User: The target is the spore protease YyaC from Clostridia, possibly just one domain of it.

Target sequence: MDNSSKTFYYQRDSHIILAEYLTRNIKGNCLVFCIGTDRYIGDCLGPLTGTFLSKMDLNIPVFGTLDNPIHAMNLVKHMYEIRKIYPKHKIIAVDACLGNNDSIGSIQIKKGPIHPGKGVGKRLPPVGDISIVGVVDSSEAGEFLHMHNIRLSLVMKMAEVITRGIYIAFK

Starting minibinder: DDDDDDDDDDNDAWLEELSEWALSALAGLIENLENGDDDDDDARAAAEYFDNGENFVTVLEILIDYRRLVARR

Predicted complex (target, then binder):
């Protein structure tokens, strides 16, 4: 229970809640690992966050942007390289997901990894020491993100909150 | 916090996890080559993954590093 927190992008202090969680649970070096592509609006939360973070004056590594996305075909290569270069860094993983209808627009942060699912036929390895997951639509409307009509404005606002939270935690 | 020594074990754990995945990916590739079953989505996905030679090299590097870890013990 104490290992997780939930906020909604429209709450005034949502970025503060994320920042306080991060500073409480990360005491050393860290990096941000953003998962997704811009092929589907619902899948671009990660790379939008990574792109926004890359434009900020932060001294932490950021992987996964719109121009250089992390997806099922290159995820393991990035994980392997990152663990070799940054063996002691905590990894903050960022991804979009589907959830309950009453959770749409929520940003959920917890200790533990993201499970990226089945891009390659076998389950991809879990990613991250802390995970930030944005619920971009209801799982009741379909199993996969590409089947959903998701507003870019929603995903952008969620990415902005995550970006601000990470920036405040590590500026 | 007294468990900071476990961080070294965590480094080993990530490599073990990647090596288990790497072996499963190779098994999927081998099954695709032996059976030629295009109806098996898992085998087809493994074949597509390995069409990128960099991915094949990465899988081999993971397994070599893991063998070195085991030999160090």
């Amino acid at each position: 229970m104490d290992n997780s927190s939930k906020t909604f992008y429209y709450q005034r202090d949502s970025h503060i809640i994320l920042a306080e969680y991060l500073t409480r649970n990360i005491k050393g070096n860290c990096l941000v690992f953003c998962i997704g592509t811009d092929r589907y609006i619902g899948d671009c939360l990660g790379p939008l966050t990574g792109t926004f973070l890359s434009k900020m004056d932060l001294n932490i590594p950021v992987f996964g942007t719109l121009d250089n996305p992390i997806h099922a075909m290159n995820l393991v290569k990035h994980m392997y390289e990152i663990r070799k270069i940054y063996p002691k860094h905590k990894i903050i993983a960022v991804d979009a997901c589907l959830g309950n209808n009453d959770s749409i627009g929520s940003i959920q942060i917890k200790k533990g990894p993201i499970h990226p699912g089945k891009g390659v036929g076998k389950r991809l390895p879990p990613v991250g020491d802390i995970s930030i997951v944005g619920v971009v639509d209801s799982s009741e409307a379909g199993e996969f993100l590409h089947m959903h009509n998701i507003r870019l404005s929603l995903v952008m606002k969620m990415a902005e909150v995550i970006t601000r939270g990470i920036y405040i935690a590590f500026k | 916090d007294d468990d900071d020594d476990d961080d070294d074990d965590d480094n080993d754990a990530w490599l073990e996890e990647l090596s288990e995945w790497a072996l499963s990916a190779l098994a999927g590739l081998i099954e695709n080559l032996e059976n030629g079953d295009d109806d098996d989505d898992d085998a087809r996905a493994a074949a597509e993954y390995f069409d990128n030679g960099e991915n094949f090299v990465t899988v081999l590097e993971i397994l070599i590093d893991y063998r070195r870890l085991v030999a160090r013990r």

Reply: The structures and binding effects here come from a prediction model, so they are plausible estimates rather than measurements.

User: What does the first trial, Glu61 to Lys in the binder's third helix, do?

Reply: It is predicted to stabilize the complex, and this design becomes the current lead. Both side chains rest against the target's Tyr80, and binder Leu18 now also reaches target Met79. That added nonpolar contact may help, but the reason for the gain is unclear.

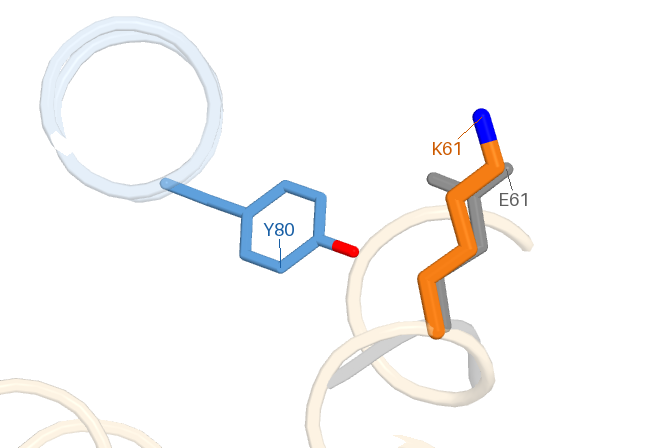
Glu61 to Lys beside target Tyr80, with the old side chain gray, the new one orange and target residues blue. Only one of the repeated predictions is pictured each time, with dashes for its possible hydrogen bonds; the text counts only contacts that most of the models share.

User: And Thr58 to Glu, in the same helix?

Reply: Computed binding goes down sharply. Glutamate keeps threonine's contact with the target's Lys77 but brings a negative charge close to target Glu81. Repulsion probably outweighs any attraction to the lysine.

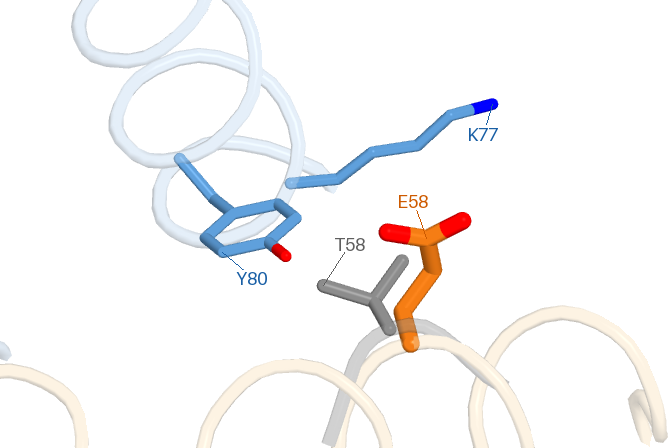
Thr58 to Glu, with target Lys77 and Tyr80.

User: What about Ala25 to Met, in the first helix?

Reply: The prediction is essentially unchanged, so alanine stays. It grazes the target's Val120 and Gly121, whereas methionine finds no steady partner. Binder Thr58 gains a contact with target Val76, but binder Trp21 loses its hold on target Val120, and binder Leu18 leaves target Met79.

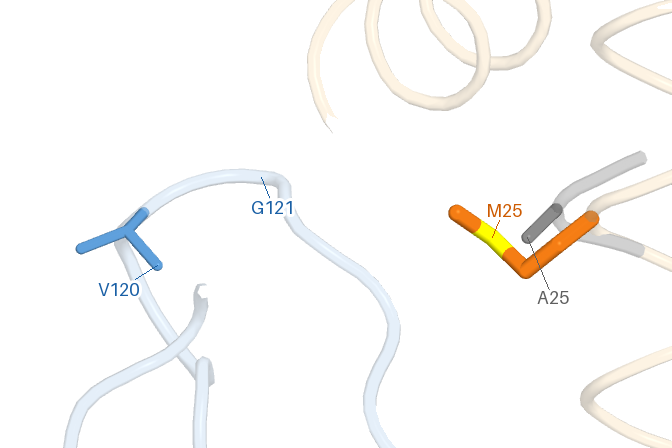
Ala25 to Met near target Val120 and Gly121.

User: How does Ala45 to His fare, in the second helix?

Reply: It comes out level with the current lead and is not kept. Either side chain only brushes the target's Gly119 and Val120, so the ring adds little.

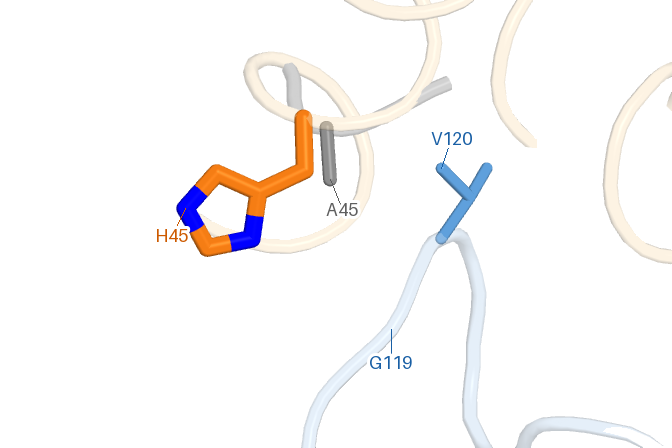
Ala45 to His, with target Gly119 and Val120.

User: Next is Asp65 to Leu, in the third helix.

Reply: That is computed to be strongly unfavorable. Aspartate lies against the target's Tyr80, hydrogen bonds to it and forms a salt bridge with target Lys84. Leucine can make neither polar interaction and hardly reaches either residue, which likely explains the drop.

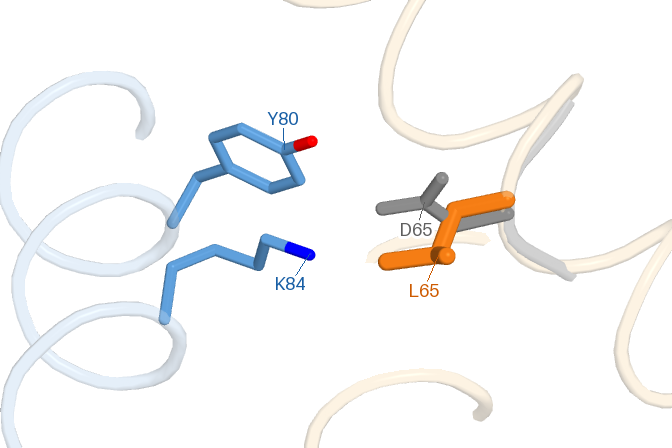
Asp65 to Leu beside target Tyr80 and Lys84.

User: What happens with Asn55 to Asp, earlier in that helix?

Reply: It comes out far behind in the prediction. Asparagine hydrogen bonds to the backbone of the target's Met73, while with aspartate the model cannot place the binder reliably. The amide may be donating that bond, something a charged carboxylate cannot do despite its similar shape.

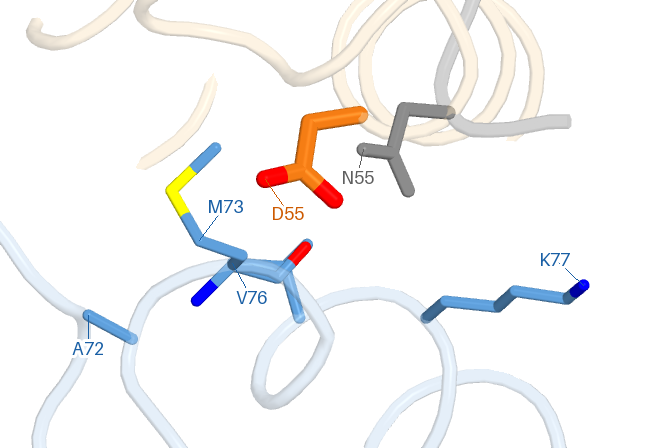
Asn55 to Asp, with target Ala72, Met73, Val76 and Lys77.

User: And its neighbor, Glu54 to Thr?

Reply: Computed binding holds about steady, and Glu54 remains. In the current lead, glutamate only skims the target's Lys77, and threonine sits more fully against it. A salt bridge from binder Asp42 to target Lys122 disappears with no evident net cost.

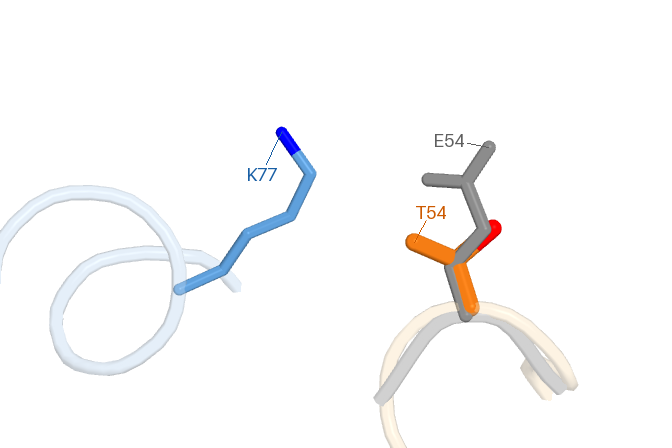
Glu54 to Thr next to target Lys77.

User: Does Asp6 to Glu, in the binder's acidic N-terminal loop, matter?

Reply: It makes no real predicted difference and is left out. The charge is the same, and neither residue stays in touch with the target.

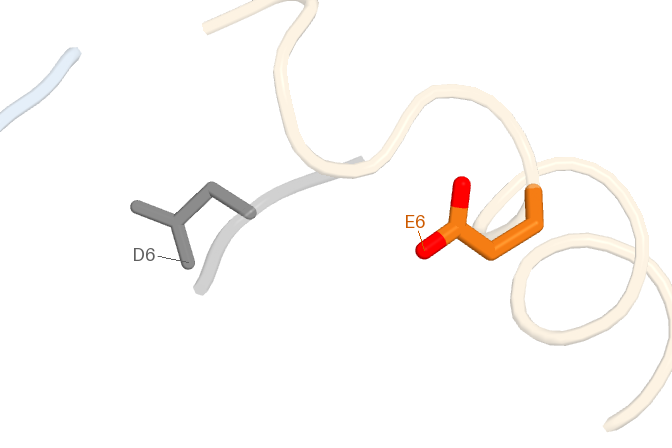
Asp6 to Glu, with the old binder laid onto the new pose and no target residue close enough to draw.

User: What about Tyr49 to Lys, in the second helix?

Reply: This substitution is predicted to destabilize the complex greatly. Tyrosine covers the target's nonpolar Met73 and Val120, while lysine only grazes Val120. The binder shifts: its third helix gains contacts with target Val76 and Tyr80, but its Glu17 leaves target Pro126 and its Leu18 leaves target Met79 and Tyr80.

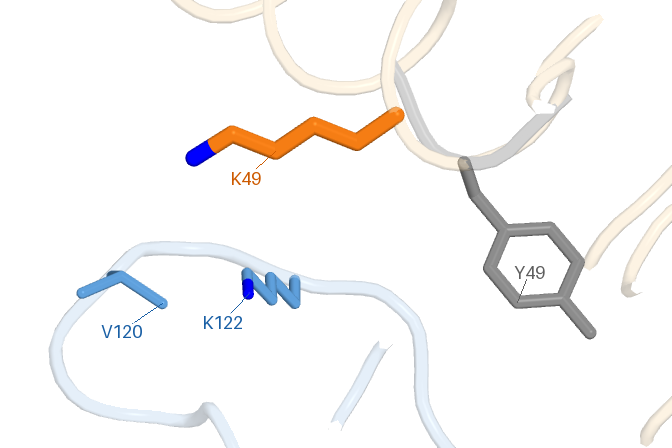
Tyr49 to Lys near target Val120 and Lys122, with the old binder laid onto the new pose.

User: And Tyr49 to Gly?

Reply: Computed binding again falls far below the current lead. Glycine makes no lasting target contact, and the binder shifts similarly, also losing the hydrogen bond from its Trp21 to the backbone of target Val120. Since charged and tiny replacements both suffer, the likely common cause is losing the broad ring that helps seat the binder.

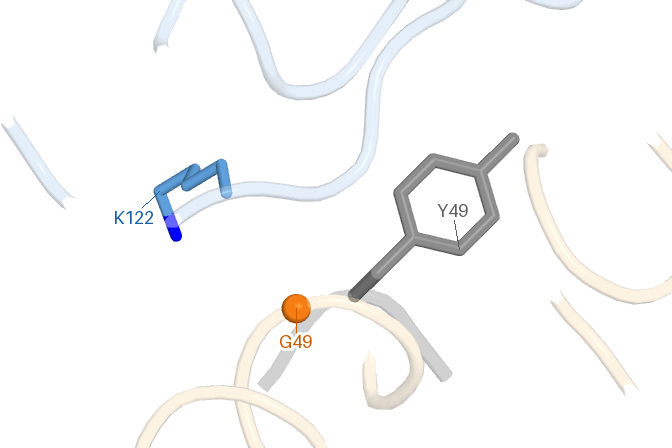
Tyr49 to Gly near target Lys122, with the old binder laid onto the new pose.

User: How does Trp21 to Phe, in the first helix, turn out?

Reply: It comes out ahead in the prediction and joins Lys61 in the current lead. Phenylalanine keeps tryptophan's contacts with the target's Val76, Val120, Leu124 and Pro125, but gives up the backbone hydrogen bond to Val120. Binder Ser24, Asp42 and Ala45 settle against target Lys122, Gly121 and Val120 respectively, though Asp42 loses its salt bridge to Lys122. The smaller ring may let this target loop fit more closely.

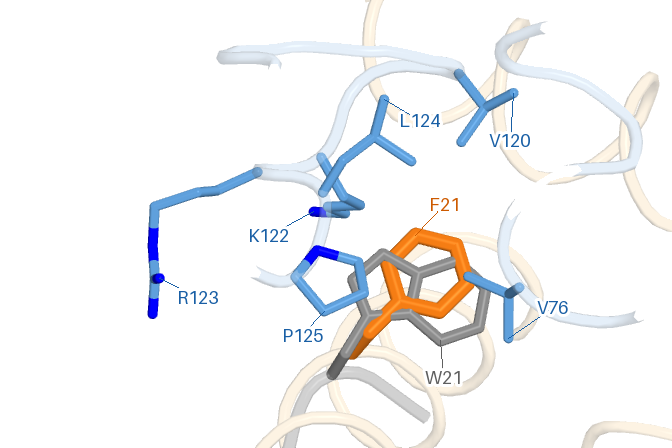
Trp21 to Phe among target Val76, Val120, Lys122, Arg123, Leu124 and Pro125.

User: What does Asp10 to Ile do, at the start of that helix?

Reply: Its computed effect is about neutral, so Asp10 stays. Aspartate has no steady target partner, and isoleucine merely brushes the target's Arg83, apparently too lightly to matter.

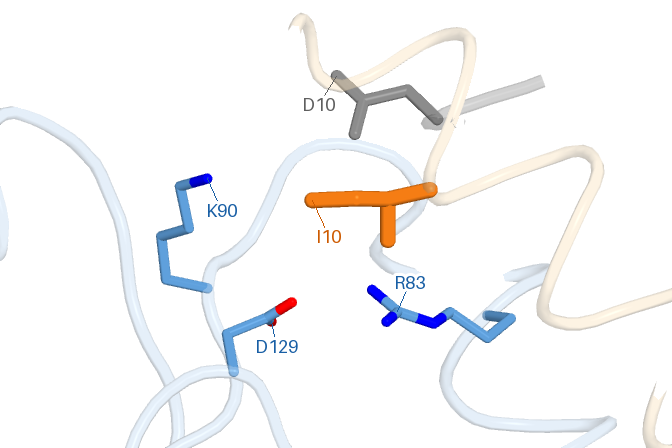
Asp10 to Ile, with target Arg83, Lys90 and Asp129.

User: What if Ala25 to Met is tried on the current lead?

Reply: Now computed binding goes up, and Met25 is carried forward. Alanine only skims the target's Lys122, whereas methionine lies against both Lys122 and Val120, its flexible nonpolar chain suiting the valine and the lysine's hydrocarbon stem. The earlier, neutral attempt differed only in having Trp21, one helical turn away, so Phe21 probably makes room for this contact.

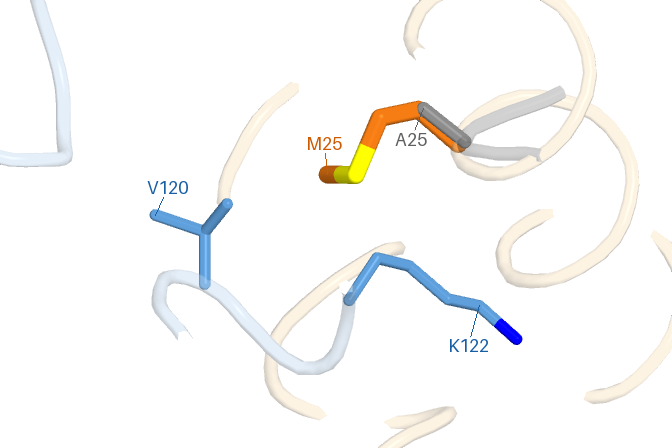
Ala25 to Met beside target Val120 and Lys122.

User: And Glu48 to Ala, in the second helix?

Reply: The prediction scarcely moves, and the substitution is not adopted. Glutamate has only a glancing contact with the target's Met73 and alanine has no steady one, so little seems to be at stake.

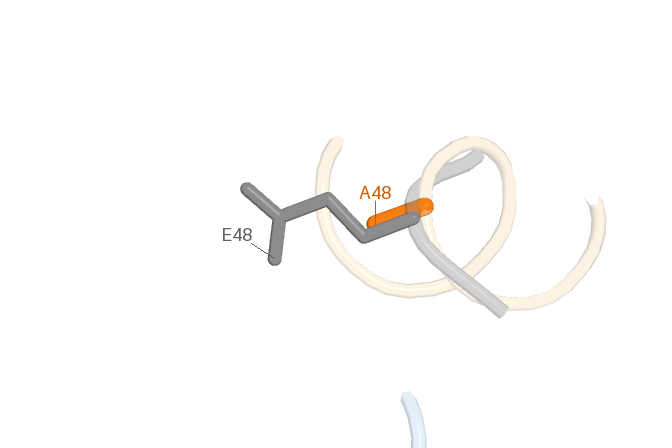
Glu48 to Ala, with no target residue close enough to draw.

User: How does Asp10 to Ile do with Met25 present?

Reply: It is again computed to be neutral, and Asp10 is retained. This time neither side chain holds any contact with the target.

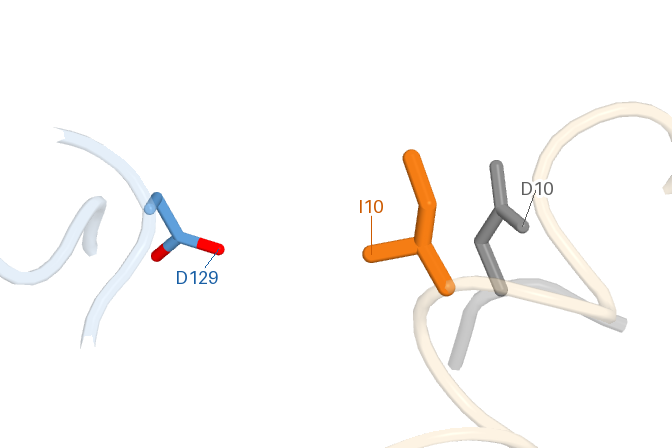
Asp10 to Ile, with target Asp129.

User: What about Asn11 to Glu, next door?

Reply: Predicted binding stays about the same, so the current lead stands. Asparagine has no steady partner, while glutamate forms a salt bridge with the target's Lys88. The pair may be too exposed to water to add much.

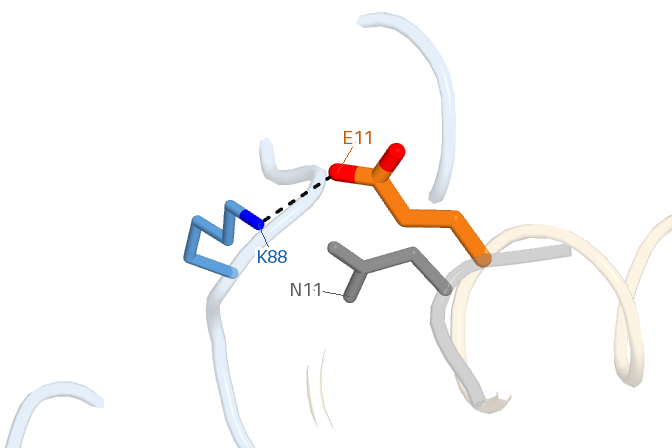
Asn11 to Glu beside target Lys88.

User: Which design is best overall, and what does this target want?

Reply: The best combines Glu61 to Lys, Trp21 to Phe and Ala25 to Met. It comes out far ahead of the start in the prediction, with a confidently modelled interface.

Final sequence: DDDDDDDDDDNDAWLEELSEFALSMLAGLIENLENGDDDDDDARAAAEYFDNGENFVTVLKILIDYRRLVARR

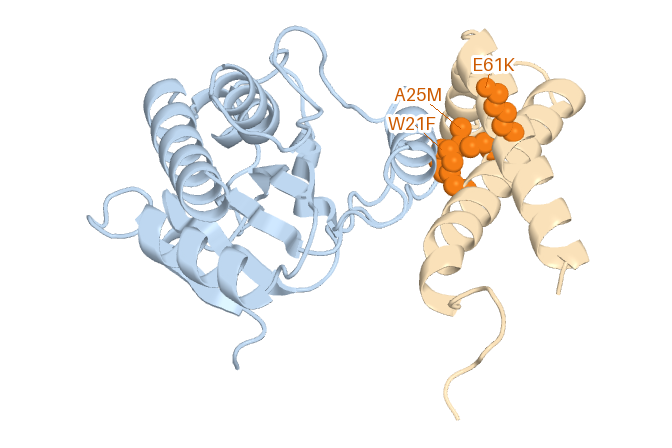
The whole final complex, with the target pale blue, the binder pale orange and side chains that differ from the start as orange spheres.

The predictions favor nonpolar cover for the target's surface around Met73, Val76 and the loop from Val120 to Pro125. On the binder, that means phenylalanine over tryptophan at 21, methionine at 25 once Phe21 is present, and tyrosine's large ring at 49. Binder Trp14, Leu18 and Ile62, untested here, surround target Tyr80, where lysine is preferred to glutamate at binder position 61.

They also favor specific polar partners: binder Asn55 for the backbone of target Met73, and binder Asp65 for target Tyr80 and Lys84. They disfavor acids at binder positions 55 and 58, leucine at 65, and lysine or glycine at 49. The substitutions tried at peripheral binder positions 6, 10, 11, 45, 48 and 54 offer little predicted gain, even when they add a salt bridge.